Substitutions in a minibinder against the acetyltransferase YdaF

The target was the ribosomal N-acetyltransferase YdaF from Methanococcus maripaludis.

Target sequence: MVELKVDSEIVLKEIELSDAEDIFKLIDSDRENLRIWLSFIDSTKEIADTEDFIRSILFLPKDIRDLVTVIIYKGQKIGLIGFKLTDFVNKKTEIGYWISKEFENKGIVTKSVVKMIDYAFNNLELNRIQIKCGIGNEKSLKIPKKLNFKFEGIERSAELLNGKFIDAEVYSILKDEWTFKN

Starting binder sequence: GFTEDETSKLTRLTLAKVKAVVNATGRTKMTDEEIEKIADELYELGKKDPDVKGIVKKYSKEEVLAAFTELTKNSLYYIENRYNPAKRLLQ

Folding the sequences together gives this model.
Amino acid sequence: MVELKVDSEIVLKEIELSDAEDIFKLIDSDRENLRIWLSFIDSTKEIADTEDFIRSILFLPKDIRDLVTVIIYKGQKIGLIGFKLTDFVNKKTEIGYWISKEFENKGIVTKSVVKMIDYAFNNLELNRIQIKCGIGNEKSLKIPKKLNFKFEGIERSAELLNGKFIDAEVYSILKDEWTFKN
Amino acid sequence: GFTEDETSKLTRLTLAKVKAVVNATGRTKMTDEEIEKIADELYELGKKDPDVKGIVKKYSKEEVLAAFTELTKNSLYYIENRYNPAKRLLQ
Repeated sequence: MVELKVDSEIVLKEIELSDAEDIFKLIDSDRENLRIWLSFIDSTKEIADTEDFIRSILFLPKDIRDLVTVIIYKGQKIGLIGFKLTDFVNKKTEIGYWISKEFENKGIVTKSVVKMIDYAFNNLELNRIQIKCGIGNEKSLKIPKKLNFKFEGIERSAELLNGKFIDAEVYSILKDEWTFKN
Repeated sequence: GFTEDETSKLTRLTLAKVKAVVNATGRTKMTDEEIEKIADELYELGKKDPDVKGIVKKYSKEEVLAAFTELTKNSLYYIENRYNPAKRLLQ
């Protein structure tokens, strides 16, 4: 089981099935905020839906499984950060996350992303990390910009979100470009 | 139940089959009947697969089909989530 200490207040702990109830409650209490950019919120109606999500990660053999962690701040579960679409052959992945609105603007996401990047490059020996954000999601776009990711372009009609096709900005960073180290 | 190694081998066969089905149909949402059909096809593939055929012989047909049914559901959910929008960065 992976556990990553980000700093004295923040720990990233590999998700377990036993986290389902707590994660569902975070989603349920913050739906109107989370659904703006997360298409799965409306279909997450019961604890069982969150259990199904966790099972869809954990059923995979470890050597092809995406690492998904619970963000723990001062002992409290506050959101998720993880890899998506990890490709161990071509050594690339994507980072995604969400956090409860109550805990925004504390630098928690930025520090967590830095830790995940370090883990991806050093422990998983990946080469490329990308972040894709829908056009207009300015809060999300600040993270790759702050961390000096390279803008690669627009993925047209990248997502169907709340009944509408939206474009996404694509940012990436390579292992030999990574300078924010702990 | 199945060992970790046995589960890994069943999972790899299942994921390969489900990816092929999703590619051919363009769909990840399937009925229980469609999932059962995929599990039946996996059982027949498993009887011939070098990594899985020993597992098929070791366990009852009911146990192996139940495993393929559950793994098919998990594989469909996993593939669907790979195509969902990335979780947003929230500040």

All structures and changes in binding described here were predicted by computation, and none was measured.

Trial 1. Once T11W/Y77V/R82L/P85N was introduced, the predicted interaction with the target weakened. In the starting design, which remained the parent sequence, binder Thr11 lay against target Phe59 and Pro61, and binder Tyr77 against target Asp52, Phe53 and Ser56. The binder's Arg82 and Pro85 met the target's Leu85 and Glu159, respectively. The variant could not be placed reliably on the target, and no single substitution could be blamed.

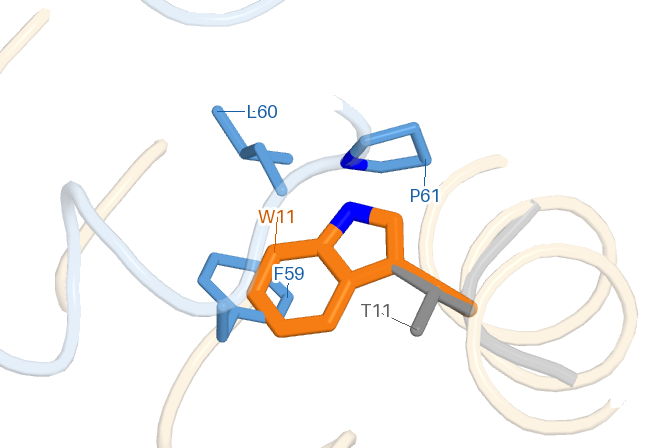
T11W overlaid on the parent pose, with the old side chain in gray, the new one in orange, and target Phe59, Leu60 and Pro61 in blue. Each close-up shows one of several predicted models, with close polar atoms joined by dashes; the discussion ignores those that don't recur across predictions.

Trial 2. Binding after S75F/L90F was predicted to be weaker. Binder Ser75, in helix 4, had rested on target Phe59, while Leu90, in the binder's C-terminal loop, had only grazed target Tyr97 and Trp98. One or both new rings may have been hard to accommodate, but the modelled complex was too uncertain to show this.

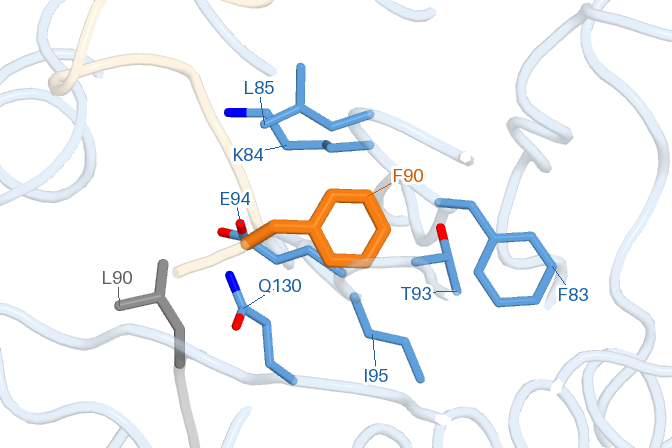
L90F overlaid on the parent pose, near target Phe83, Lys84 and Leu85.

Trial 3. The binder was modified through T11M alone, and its predicted affinity fell. A long, flexible side chain replaced the small threonine of helix 1 beside target Phe59 and Pro61, and no dependable pose resulted. This suggested that the site favored the compact shape of threonine, its hydroxyl group, or both.

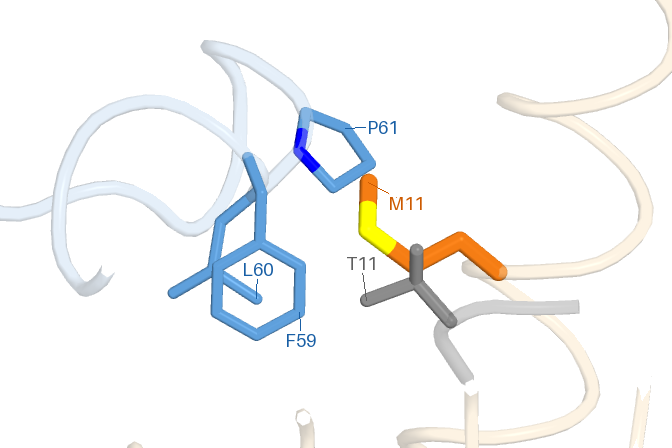
T11M beside target Phe59, Leu60 and Pro61.

Trial 4. Once T11L/L90Y was introduced, the computed interaction weakened. The binder exchanged its threonine at target Phe59 and Pro61 for a larger hydrophobic residue and again carried a ring at position 90. Its placement was uncertain. The loss resembled that with T11M, although the tyrosine could also have contributed.

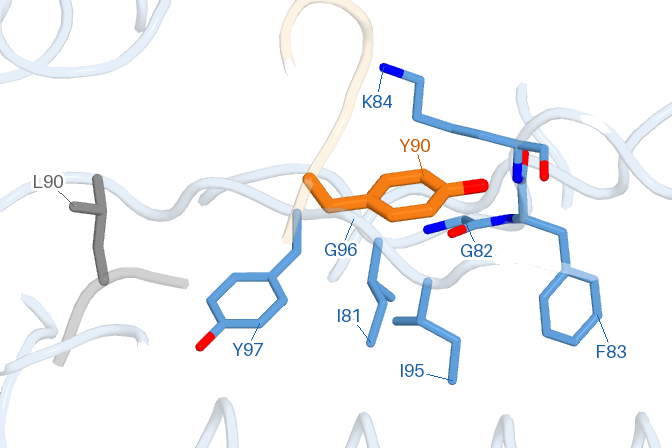
L90Y overlaid on the parent pose, near target Gly82, Lys84, Gly96 and Tyr97.

Trial 5. Predicted binding after S8A/L71Y/N74S/N81T was about the same. Binder Tyr71 settled against target Phe59, which leucine had only brushed, and binder Ala8 and Ser74 preserved the contacts with target Pro61 and Phe59, respectively. However, binder position 81 lost its faint contact with target Phe53 and Ser56, and binder Thr11 parted from target Pro61. Gains and losses may have cancelled, and the parent sequence was retained.

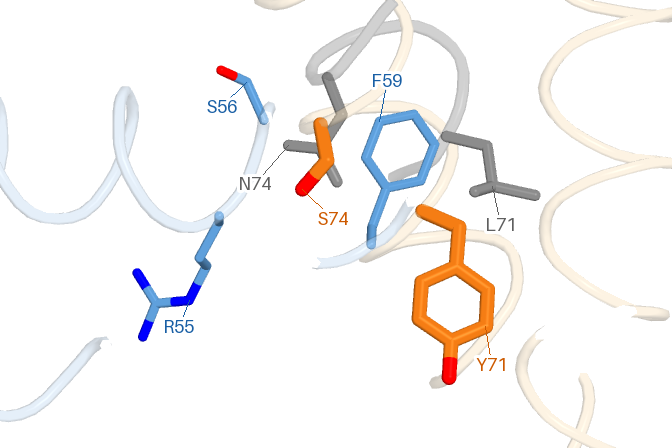
N74S and L71Y with target Arg55, Ser56 and Phe59.

Trial 6. The binder's terminal loop was modified through P85D/K87R, and its computed affinity held steady. Binder Pro85 had lain against target Glu159, whereas Asp85 made a backbone hydrogen bond to target Lys84. The pose shifted, and binder position 87 traded glancing contacts with target Phe40 and Phe53 for equally light ones with Leu38 and Lys84. Neither substitution was kept.

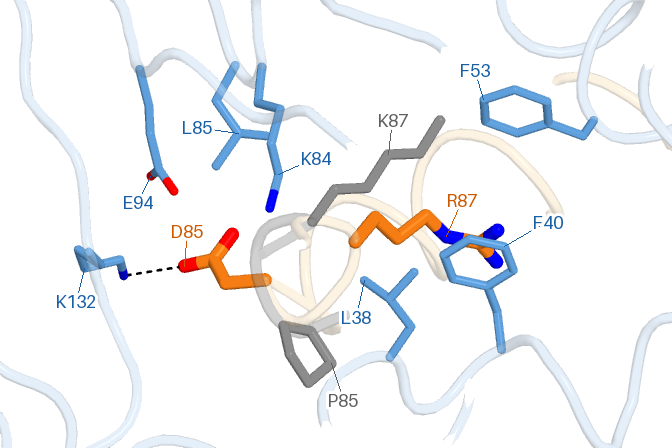
K87R and P85D with target Leu38, Phe40, Phe53 and Lys84.

Trial 7. Once T11I/R88G was introduced, the modelled interaction weakened, leaving the binder without a well-defined pose. Isoleucine retained the branching of threonine but added bulk and lacked its hydroxyl. Binder Arg88 had scarcely reached target Glu159, although glycine there could have loosened the loop. The two effects could not be separated.

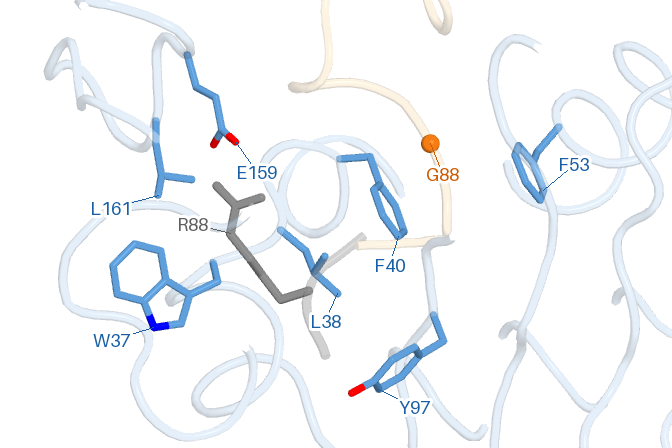
R88G overlaid on the parent pose, with target Trp37, Phe40, Tyr97 and Glu159.

Trial 8. Binding after Y78E/K87G was computed to be essentially unchanged. Binder Tyr78 had covered target Phe59 and Leu60; glutamate reached only Phe59, but binder Leu15 took up contact with Leu60, perhaps in compensation. Binder position 87 stayed marginal, now skimming target Phe40 and Gly96. The starting design remained the parent sequence.

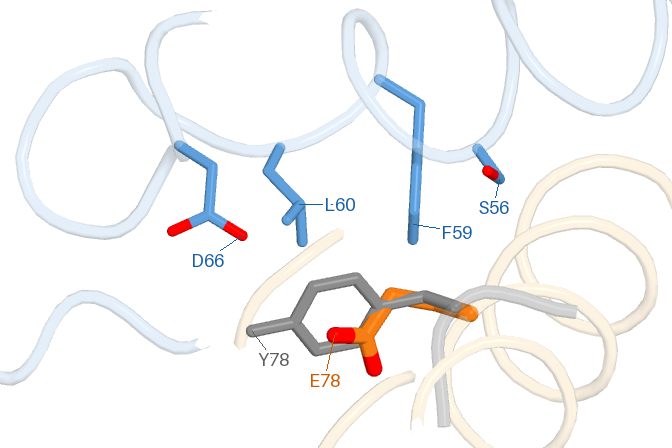
Y78E with target Ser56, Phe59, Leu60 and Asp66.

Trial 9. Helix 1 of the binder was modified through R12Y, and the predicted affinity rose. Arginine had lain on target Pro61 and formed a salt bridge with Asp63. Tyrosine kept the proline contact, hydrogen-bonded to Asp63 and also reached target Ile64, while binder Leu15 came against target Phe59 and Leu60. A ring tipped with a hydroxyl apparently suited this partly hydrophobic, partly acidic target loop better than a positive charge did. R12Y entered the parent sequence.

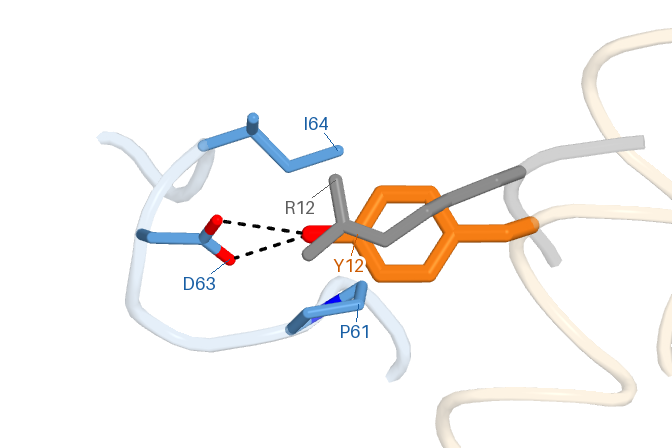
R12Y with target Pro61, Asp63 and Ile64.

Trial 10. Once L89Q was introduced, the predicted interaction strengthened greatly. Leu89, in the binder's terminal loop, had sat among target Phe40, Phe53 and Leu80, with a backbone hydrogen bond to Trp98. Glutamine gave up Leu80, kept the rest, and added packing against target Thr50 and hydrogen bonds to Thr44 and Thr50. Its amide probably satisfied polar groups that leucine could not. Elsewhere, binder Tyr83 met target Leu85, binder Ala86 made a backbone hydrogen bond to target Ser43, and binder Arg88 formed a salt bridge with target Asp66, although binder Leu15 left target Leu60. L89Q was carried forward.

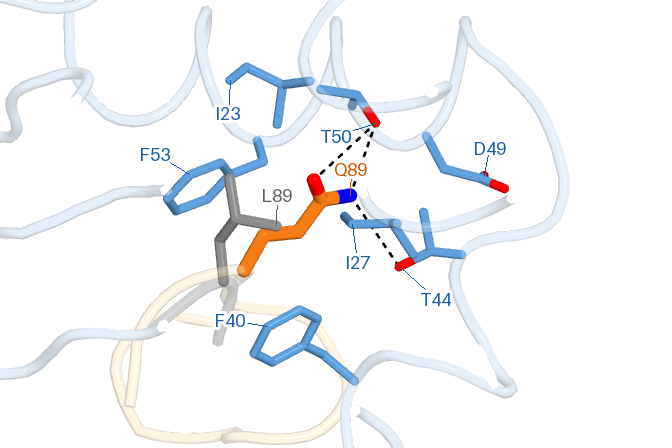
L89Q with target Phe40, Thr44, Thr50 and Phe53.

Trial 11. Binding after S8D/S75V was predicted to be stronger. Binder Asp8 lay on target Pro61 and binder Val75 on target Phe59, just as the serines had, and binder Leu15 regained target Leu60. These small differences did not clearly explain the gain or assign it to either substitution. Both joined the parent sequence.

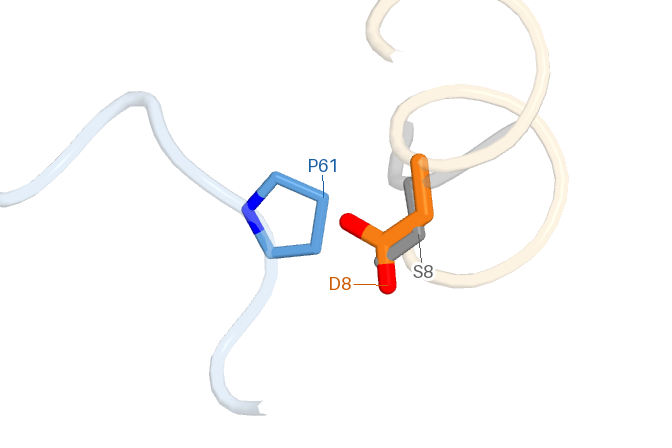
S8D beside target Pro61.

Trial 12. Helix 4 was modified through Y83L, and the binder's computed affinity fell. Tyrosine had leaned on target Leu85, whereas leucine found no stable partner. Binder Pro85 also lost its backbone hydrogen bond to target Ser39 and its contact with Glu159. New hydrogen bonds, from binder Asn81 to target Ser56 and from binder Gln89 to the backbone of target Asp49, evidently did not make up the difference.

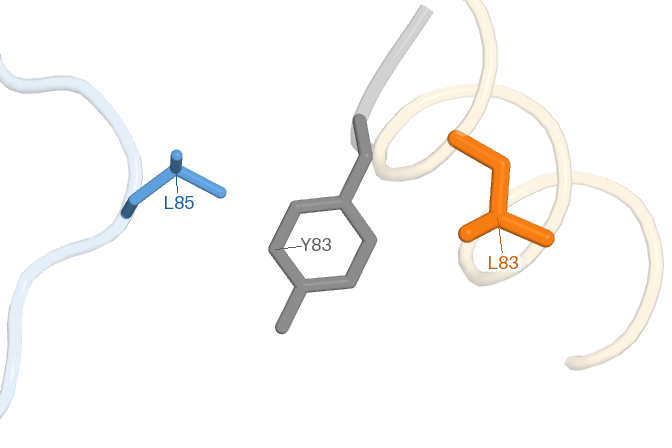
Y83L beside target Leu85.

Trial 13. Once Y83V was introduced, the modelled interaction also weakened. Valine likewise failed to hold target Leu85, and the backbone hydrogen bond between binder Pro85 and target Ser39 again disappeared. In this parent sequence, the longer reach of tyrosine may have helped to position the adjoining loop. Tyr83 was retained.

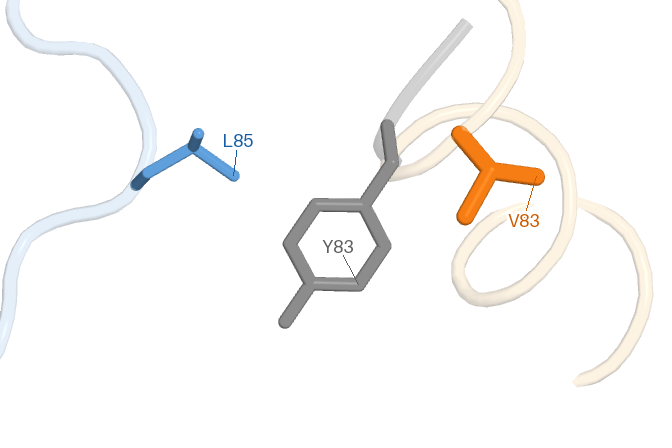
Y83V beside target Leu85.

Trial 14. Predicted binding after L15I/N74W was about the same. Binder Asn74 had touched only target Phe59, whereas tryptophan also spread over Asp52, Arg55 and Ser56. Binder Ile15, however, only grazed target Leu60 and Ile64, and binder Pro85 lost its backbone hydrogen bond to target Ser39. The broader contact brought no net advantage in this pairing, which was set aside.

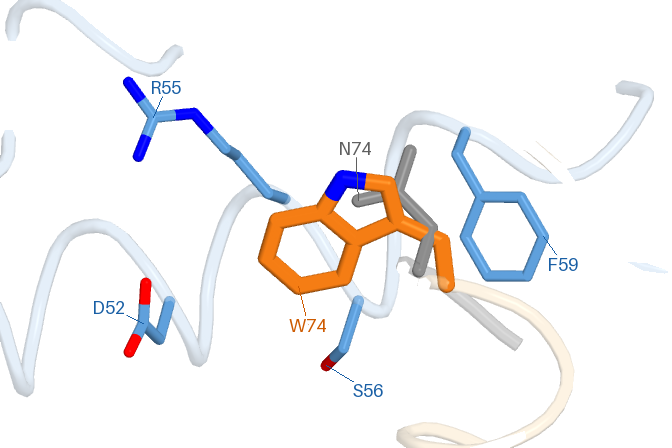
N74W with target Asp52, Arg55, Ser56 and Phe59.

Trial 15. The binder was modified through I79F, and its expected affinity held steady. Neither side chain at this helix 4 position made lasting contact with the target, which probably accounted for the indifference. The parent sequence was unchanged.

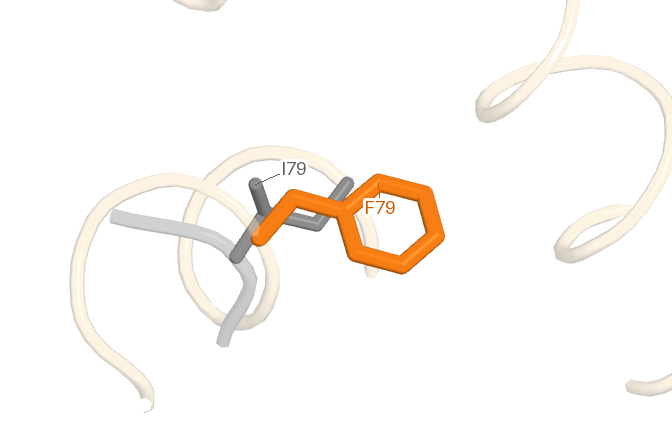
I79F, with no target residue near enough to be drawn.

Trial 16. Once V75S/Y77L/I79F/N81Q was introduced, the predicted interaction strengthened. Binder Gln81, one methylene longer than the unengaged asparagine, reached target Phe53 and hydrogen-bonded to Ser56. Binder Leu77 kept target Asp52 but relinquished Ser56, possibly making room for the glutamine. Binder Ser75 still met target Phe59, and Phe79 stayed out of contact. Binder Leu15 gained target Phe59, and binder Gln89 bonded to the backbone of target Asp49. Meanwhile, binder Arg82 and Tyr83 left target Leu85 and binder Pro85 lost its bond to target Ser39, so those contacts were dispensable here. Gln81 was a plausible contributor but was not tested alone. All four substitutions were carried forward.

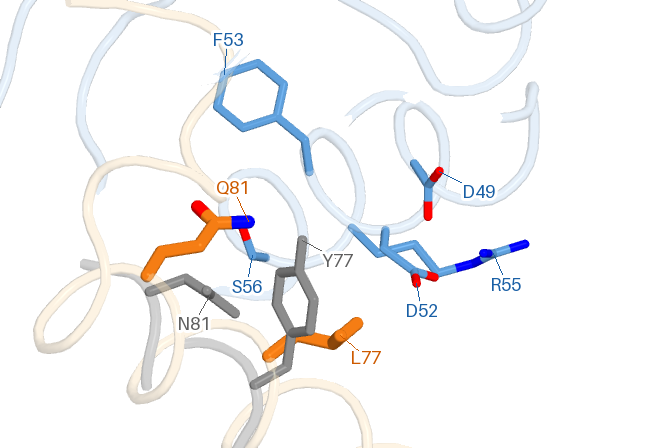
Y77L and N81Q with target Asp52, Phe53 and Ser56.

Trial 17. Binding after T11V/N74W/Y78L/Q89V was predicted to be far weaker, and no trustworthy pose emerged. Valine at binder position 89 could not supply the side-chain hydrogen bonds of glutamine near target Thr44, Asp49 and Thr50. The other substitutions all altered binder residues resting on target Phe59. Earlier trials made the loss of Gln89 and Thr11 likely causes, without establishing their shares.

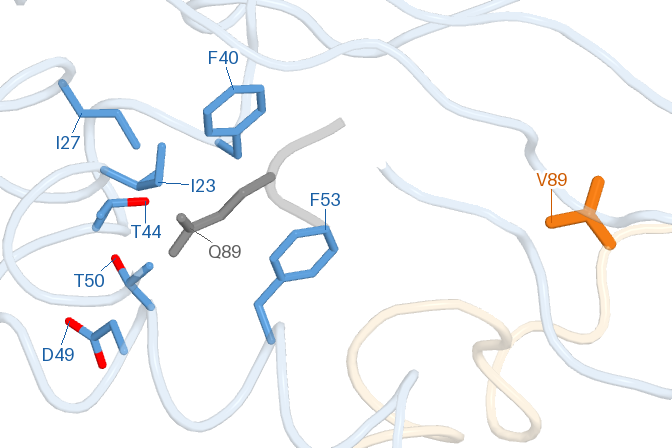
Q89V overlaid on the parent pose, with target Phe40, Thr44, Asp49, Thr50 and Phe53.

The best design was that of trial 16, which was predicted to bind far better than the starting design. It carried S8D/R12Y/Y77L/I79F/N81Q/L89Q, position 75 having returned to serine.

Final binder sequence: GFTEDETDKLTYLTLAKVKAVVNATGRTKMTDEEIEKIADELYELGKKDPDVKGIVKKYSKEEVLAAFTELTKNSLLYFEQRYNPAKRQLQ

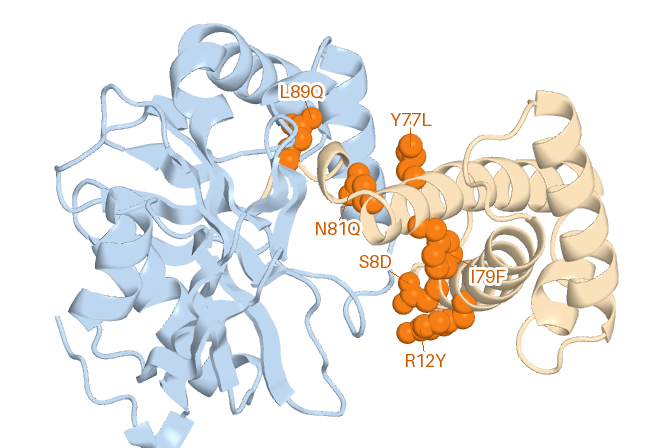
The whole final complex, with the target in pale blue, the binder in pale orange, and side chains that differ from the start as orange spheres.

The predictions favored side chains that combined packing with hydrogen bonding. The clearest case was glutamine at binder position 89, lying against target Phe40 and Phe53 while bonding to Thr44, Thr50 and the Asp49 backbone. Beside it in the final model, binder Leu90 lay on target strand residues including Val68, Leu80 and Ile81, and binder Gln91 bonded to target Ser39 and the Tyr97 backbone. Tyrosine was favored at binder position 12, against target Pro61, Asp63 and Ile64. Less certainly, because they came with other substitutions, so were glutamine at 81, leucine at 77 and aspartate at 8.

Around target Phe59, Leu60 and Pro61, the predictions favored keeping the small, polar binder Thr11, with Leu15 and Tyr78 supplying hydrophobic contact. Every variant that replaced Thr11 fared worse, although only methionine was tested alone. The predictions also argued against leucine or valine at binder position 83 and, from combined substitutions only, against aromatic residues at 90 and valine at 89. Variants that added rings at 71 or 74 showed no predicted gain.